# Nanobody variants against a bacterial HTH DtxR-type domain-containing protein

Target sequence: MNLGKSLEDYLETVLILQNKQGCVRSVDIACHMNFSKPSVCHAVKVLKEKGLLTMDAKGMLYLTATGRECAEKIYERHQFFTEQLVAAGVDEATAEQDACRIEHAISDTSFRKLKEKVGKGQ

Starting nanobody (VHH): EVQLVESGGGVVQPGRSLRLSCAASGFTFSIYSMHWVRQAPGKGLEWIGNIFYLGRTNYNPSLKSLVTISRDDSTNTLYLQMNSLRAEDTAIYYCARLRYYYKSDDLGALDSWGKGTLVTVSS

The site lay on a largely helical surface of the target. The binder's CDR1 met target E72, Y75 and E76, its CDR2 covered target Q79, F80 and E83, and its CDR3 reached target I16, N19 and K20. Residues are numbered sequentially along each chain, without an antibody scheme.

Every structure and binding effect here was computed, and none was measured. Each variant was built from and compared with the incumbent, the best design up to that point.

## 1. Y53W and R97P

With Y53W in CDR2 and R97P in CDR3, the nanobody was predicted to bind far worse. Y53 had hydrogen-bonded to target E76 and rested on Q79 and F80, while binder R97 had touched target N19. The variant could not be placed reliably. A bulkier ring or proline's restricted backbone may have disturbed the fit.

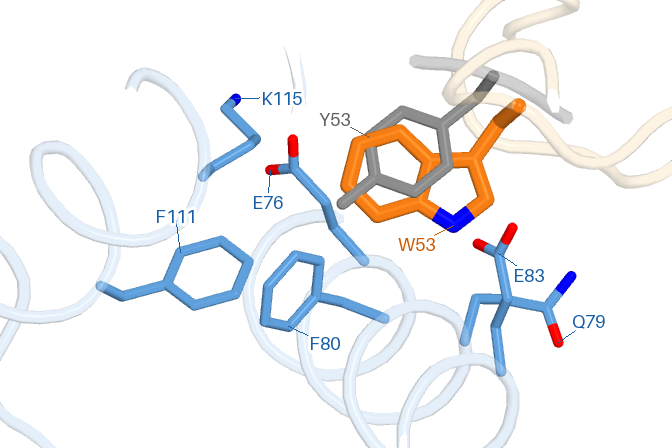
Y53W, with the old side chain in gray, the new one in orange and target residues including E76, Q79 and F80 in blue. Throughout, dashed lines are the polar contacts of just the one model drawn; the text counts only contacts that most of the models share.

## 2. L98S and R99V

The CDR3 mutations L98S and R99V came out ahead in the prediction and were carried forward. L98 had only grazed target Y75 and Q79, and R99 had held its positive charge close to that of target K20. V99 lay against target I16 and K20, and both new residues made backbone hydrogen bonds to target Y75. Binder D111 gained contact with target N19, while Y53 lost its bond to target E76. Relief of charge repulsion plausibly helped, though neither mutation was tested alone.

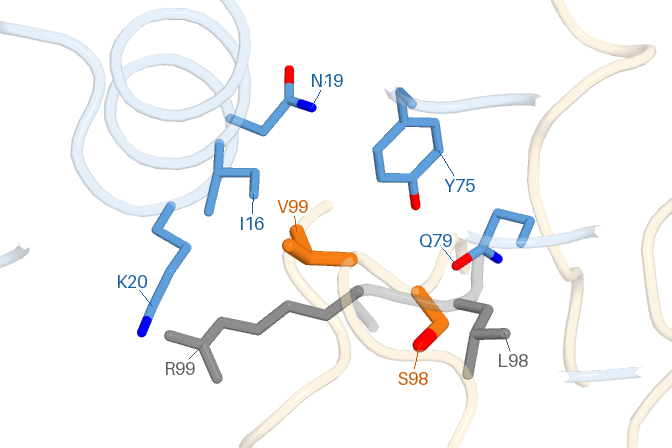
L98S and R99V beside target I16, K20 and Y75.

## 3. Y53L and L54Y

Swapping two CDR2 side chains through Y53L and L54Y left predicted binding about the same, and the incumbent stayed. L53 kept target E76 and Q79 but lost F80. Y54 retained leucine's contacts with target F80 and K115 and added a hydrogen bond to E76, while binder S33 lost one to target Q79. The gains and losses may have cancelled.

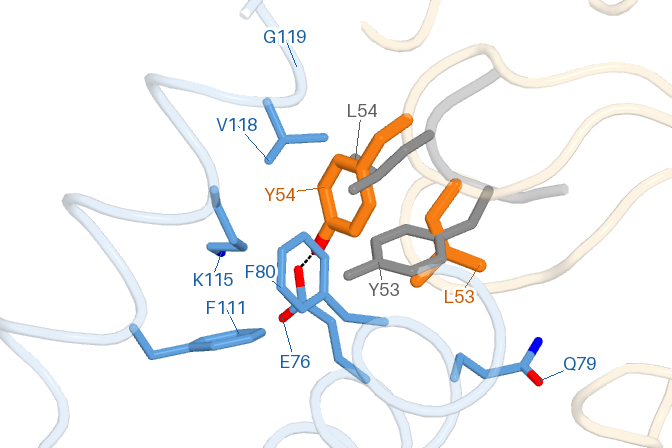
Y53L and L54Y with target E76, Q79, F80 and K115.

## 4. G55R and Y102D

The variant carrying G55R in CDR2 and Y102D in CDR3 was predicted to bind worse. Position 55 made no lasting contact as either residue. Y102 had leaned on target E92, which D102 hardly reached. Replacing a broad ring with a short acid next to a glutamate may have traded packing for repulsion, although contacts elsewhere also shifted.

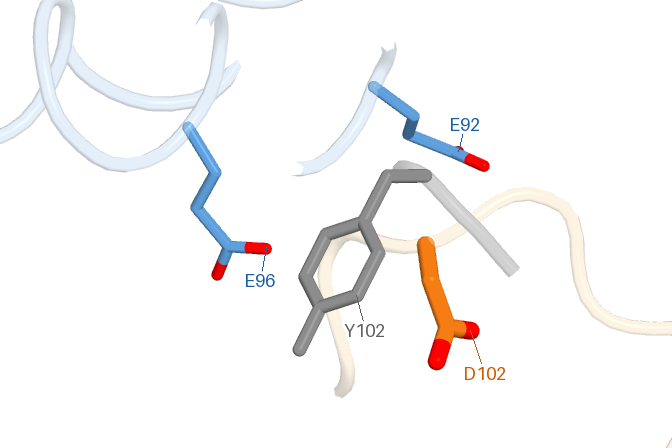
Y102D near target E92 and E96.

## 5. Y53N and Y101R

Y53N in CDR2, paired with Y101R in CDR3, came out far behind in the prediction. Y53 had covered target E76, Q79 and F80, and Y101 had covered target T82, E83 and V86. No dependable model of the complex emerged, so the loss of two aromatic packing surfaces was only a possible cause.

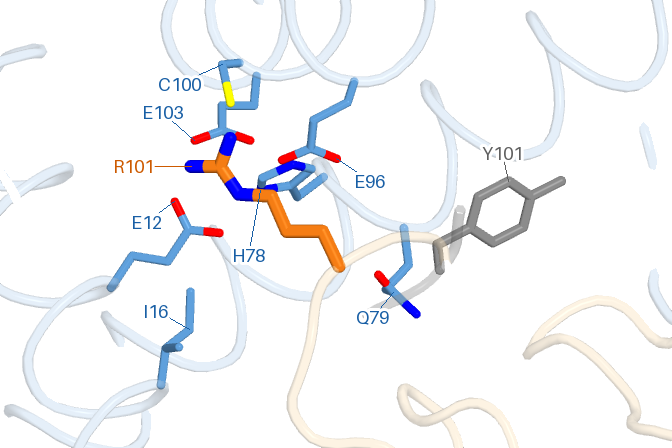
Y101R, superimposed on the earlier design's pose, with target H78, Q79 and E96.

## 6. L54Y and G55L

Predicted binding was worse after L54Y and G55L in CDR2. Y54 stayed on target F80 but exchanged K115 for E83, and L55 merely brushed target Q122. Binder S33 lost its hydrogen bond to target Q79, although CDR3 gained contacts. L54Y had been tolerated alongside Y53L, so the cost may have come from its different neighbor or from losing glycine's backbone freedom.

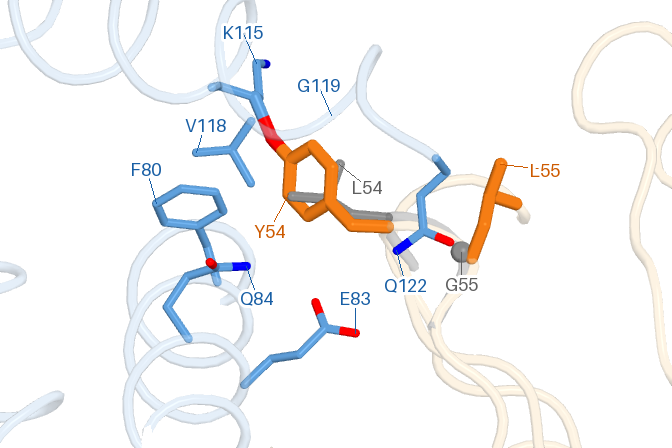
L54Y and G55L with target F80, E83, K115 and Q122.

## 7. Y53M and Y101F

With Y53M in CDR2 and Y101F in CDR3, the nanobody was predicted to bind better and became the incumbent. M53 kept tyrosine's contacts with target E76, Q79 and F80. F101, lacking the hydroxyl, left target E83 and V86 for Y75, H78 and Q79 while retaining T82. Binder L54 gained target V118 and V99 gained target N19, though S33 lost its bond to target Q79. A flexible methionine and a less polar ring may have let the loops settle more closely, but their shares could not be separated.

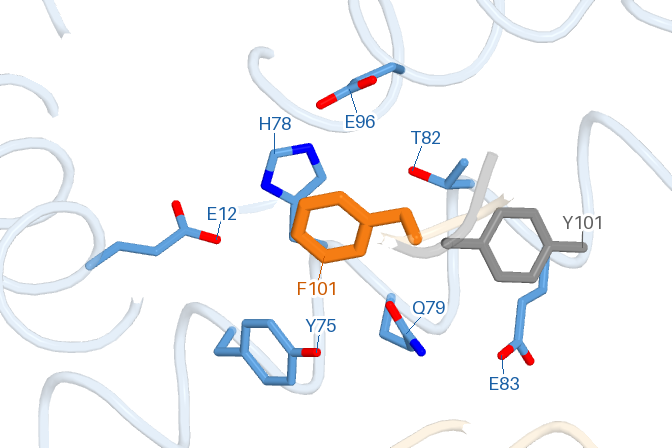
Y101F among target Y75, H78, Q79 and T82.

## 8. I31F and V99D

The combination of I31F in CDR1 and V99D in CDR3 fell far behind in the prediction. I31 had nestled against target E72, Y75 and E76, while V99 had touched target N19 and bonded through its backbone to Y75. The variant's placement was too uncertain to interpret. Phenylalanine may have crowded the helix, or aspartate may have been costly to shield from water.

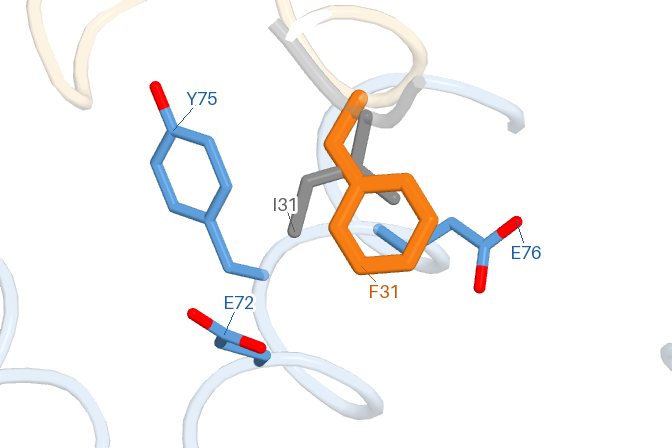
I31F beside target E72, Y75 and E76.

## 9. T28H and R56V

T28H in CDR1 and R56V in CDR2 gave a variant predicted to bind worse. H28 preserved the hydrogen bond to target E72. Position 56 moved from target A87 to E83, which also bonded to the binder backbone at 53, 54 and 56. However, L54 lost target K115 and V118, and F101 lost target T82. The lost packing may have outweighed the new hydrogen bonds.

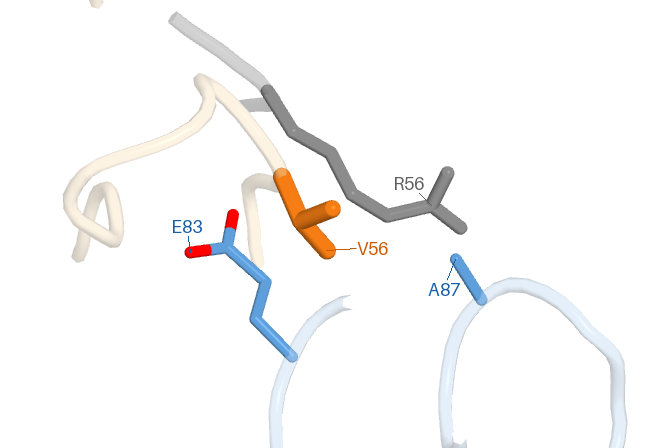
R56V with target E83 and A87.

## 10. M53F and L54T

The CDR2 pair M53F and L54T was predicted to bind far worse. F53 touched the same residues as methionine. T54 kept target F80 and hydrogen-bonded to E83 but no longer reached K115 or V118, and binder R56 lost target A87. Threonine's smaller hydrophobic surface may have contributed, though the contacts did not fully explain so large a drop.

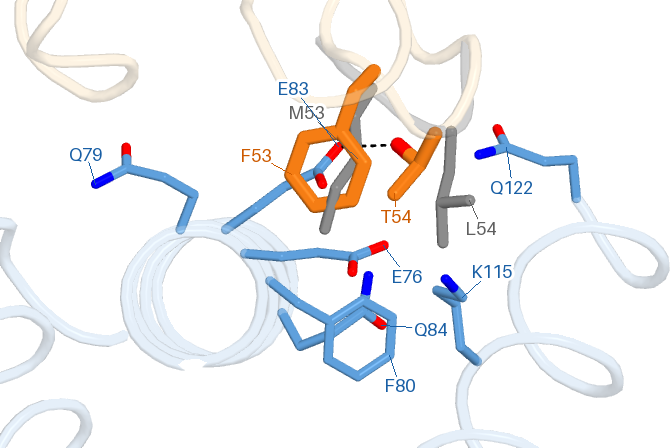
M53F and L54T with target E76, F80, E83 and K115.

## 11. I31D and R97Y

Introducing I31D in CDR1 and R97Y in CDR3 put the design far behind in the prediction. I31 had sat against target E72, Y75 and E76, and R97 against target N19. No trustworthy bound arrangement was found. An aspartate beside two target glutamates would be expected to repel them, but an effect of R97Y could not be excluded.

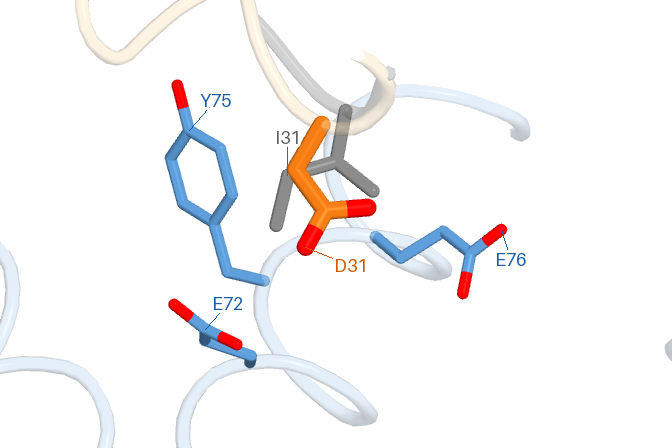
I31D, superimposed on the earlier design's pose, with target E72, Y75 and E76.

## 12. L54K and Y100F

The variant with L54K in CDR2 and Y100F in CDR3 was predicted to bind far worse. L54 had contacted target F80, K115 and V118, and Y100 had hydrogen-bonded to target K20. The new contacts could not be assigned with confidence. Possible causes were a positive charge on a partly hydrophobic patch beside target K115, and removal of the tyrosine hydroxyl.

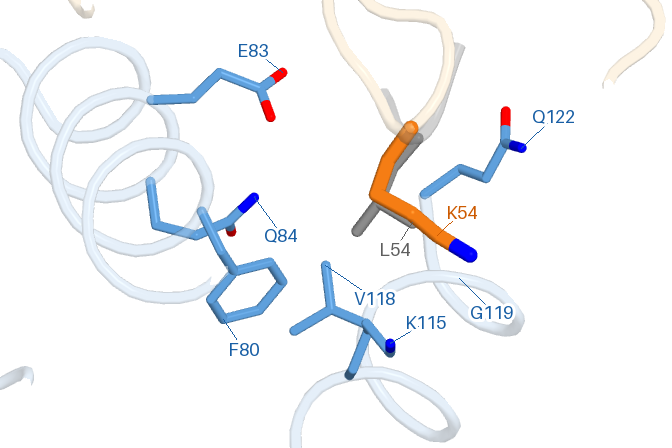
L54K near target F80, K115 and V118.

## 13. F52Y and Y100I

Together, F52Y in CDR2 and Y100I in CDR3 came out behind in the prediction. Y52 rested on target E83 just as phenylalanine had. I100 scarcely reached target K20, where tyrosine had supplied both packing and a hydrogen bond. That loss was a plausible cause, although CDR2 also changed, gaining backbone bonds to target E83 and losing K115.

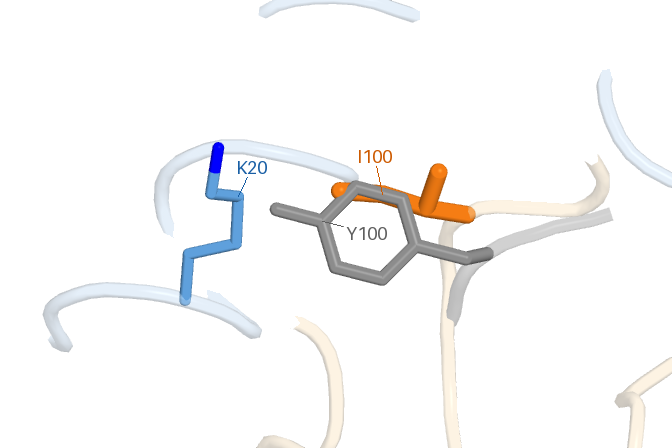
Y100I beside target K20.

## 14. F52W and F101Y

F52W in CDR2 and F101Y in CDR3 came out ahead in the prediction, and both were kept. W52 spanned target E83 and V86, whereas phenylalanine had reached only E83. The restored Y101 retained just target Q79. Binder M53 and L54 gained backbone hydrogen bonds to target E83, while L54 gave up target K115 and V118 and R56 gave up target A87. The larger indole may have helped seat CDR2 around that glutamate, but it was not tested alone.

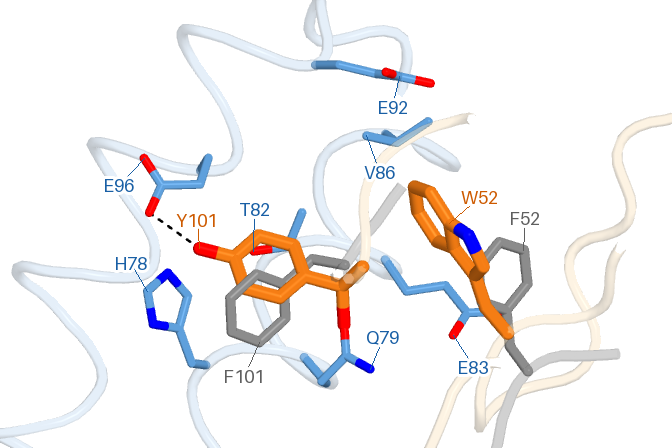
F52W and F101Y with target Q79, T82, E83 and V86.

## 15. W52Y and Y100I

Against the new incumbent, W52Y and Y100I were predicted to bind far worse. Y52 lost target V86, and I100 still touched target K20 but lost the hydrogen bond to it and the contact with I16. The backbone bonds from binder M53 and G55 to target E83 disappeared, as did the bond from Y32 to target N19. Smaller side chains appeared to loosen both ends of the interface.

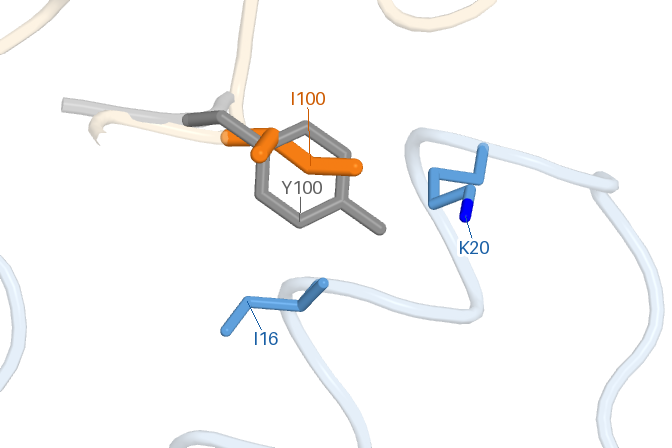
Y100I with target I16 and K20.

## 16. W52Y and M53A

The prediction placed the CDR2 pair W52Y and M53A far behind. W52 had covered target E83 and V86, and M53 had covered target E76 and F80. The variant had no well-defined position on the target. Shrinking adjacent side chains probably removed too much of the loop's packing surface.

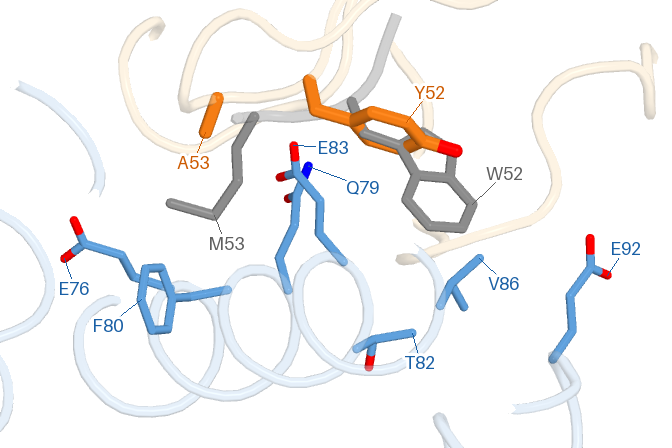
W52Y and M53A with target E76, F80, E83 and V86.

## 17. W52R and Y101F

With W52R in CDR2 and Y101F in CDR3, predicted binding was far worse. Binder R52 and R56 each formed salt bridges with target E83 and E92, and F101 touched target Q79, T82 and E96. Yet position 52 lost target V86, and M53 and L54 lost their backbone bonds to target E83. Charge pairing apparently could not replace that fit, perhaps because surface charges are already well hydrated.

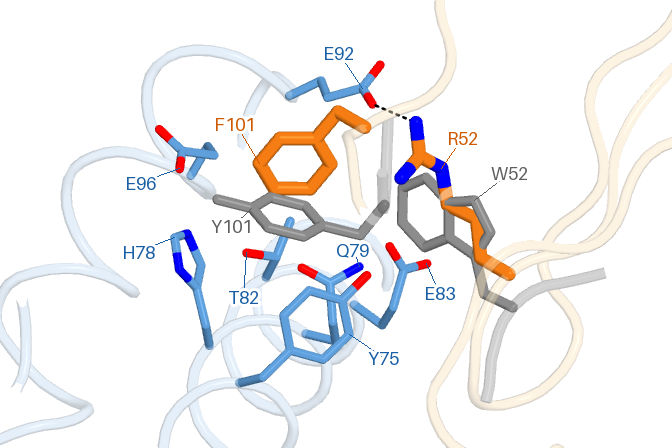
W52R and Y101F with target Q79, E83, E92 and E96.

## 18. T28D and S98K

T28D in CDR1 combined with S98K in CDR3 came out far behind in the prediction. D28 lost threonine's hydrogen bond to target E72. S98 had only skimmed target Y75, whereas K98 formed a salt bridge with target E92. The nanobody shifted on the target, and binder I31 lost target Y75. Repulsion at one position and a new attraction at the other may have pulled it out of register.

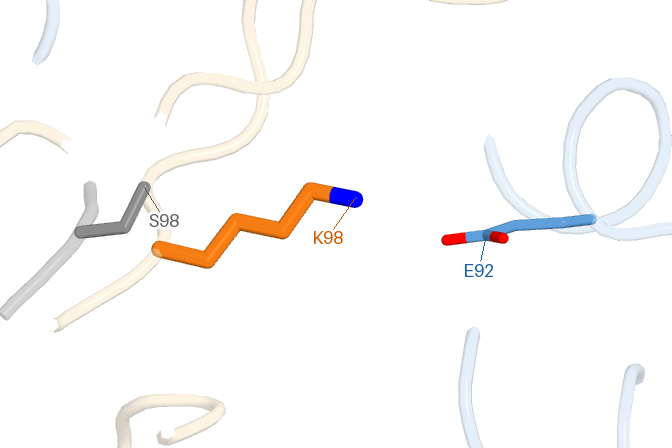
S98K with target E92.

## The best design and what the target favored

Variant 14 was the overall best and was predicted to bind far better than the start, with moderate confidence in its modelled interface. It carried F52W, Y53M, L98S and R99V, with position 101 back at tyrosine.

Final sequence: EVQLVESGGGVVQPGRSLRLSCAASGFTFSIYSMHWVRQAPGKGLEWIGNIWMLGRTNYNPSLKSLVTISRDDSTNTLYLQMNSLRAEDTAIYYCARSVYYYKSDDLGALDSWGKGTLVTVSS

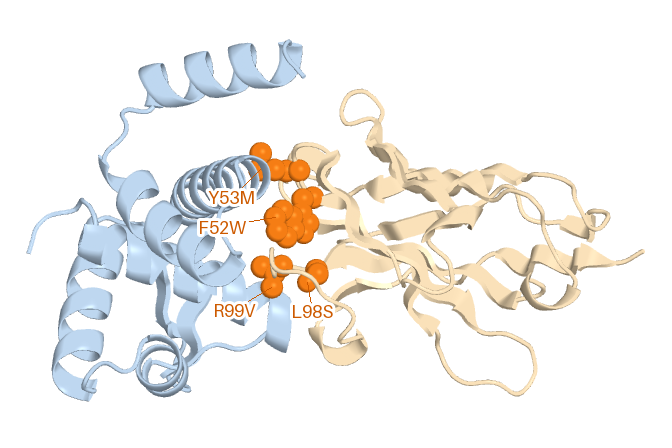
The whole final complex, with the target in pale blue, the binder in pale orange and side chains that differ from the start as orange spheres.

Because mutations came in pairs, preferences at single positions remained inferences. In CDR2, the predictions favored substantial hydrophobic side chains: W52 on target E83 and V86, flexible M53 on target E76 and F80, and L54 on target F80, E83 and Q84. Target E83 took hydrogen bonds from the binder backbone at 53 through 56, though such bonds alone did not ensure a gain.

In CDR3, they favored a small S98, an uncharged V99 against target I16, N19 and Y75, and Y100 to both pack against and hydrogen-bond with target K20. Every incumbent had an aromatic ring at binder 101. CDR1 kept T28 bonded to target E72, aliphatic I31 on target E72, Y75 and E76, and Y32 bonded to target N19 and E72.

The predictions disfavored variants that put like charges together, as with arginine at binder 99 near target K20 or aspartate at binder 28 or 31 near target E72. They also disfavored pairs that cut binder 53 or 54 down to a small or polar residue, and those that gained salt bridges at the expense of existing packing and hydrogen bonds.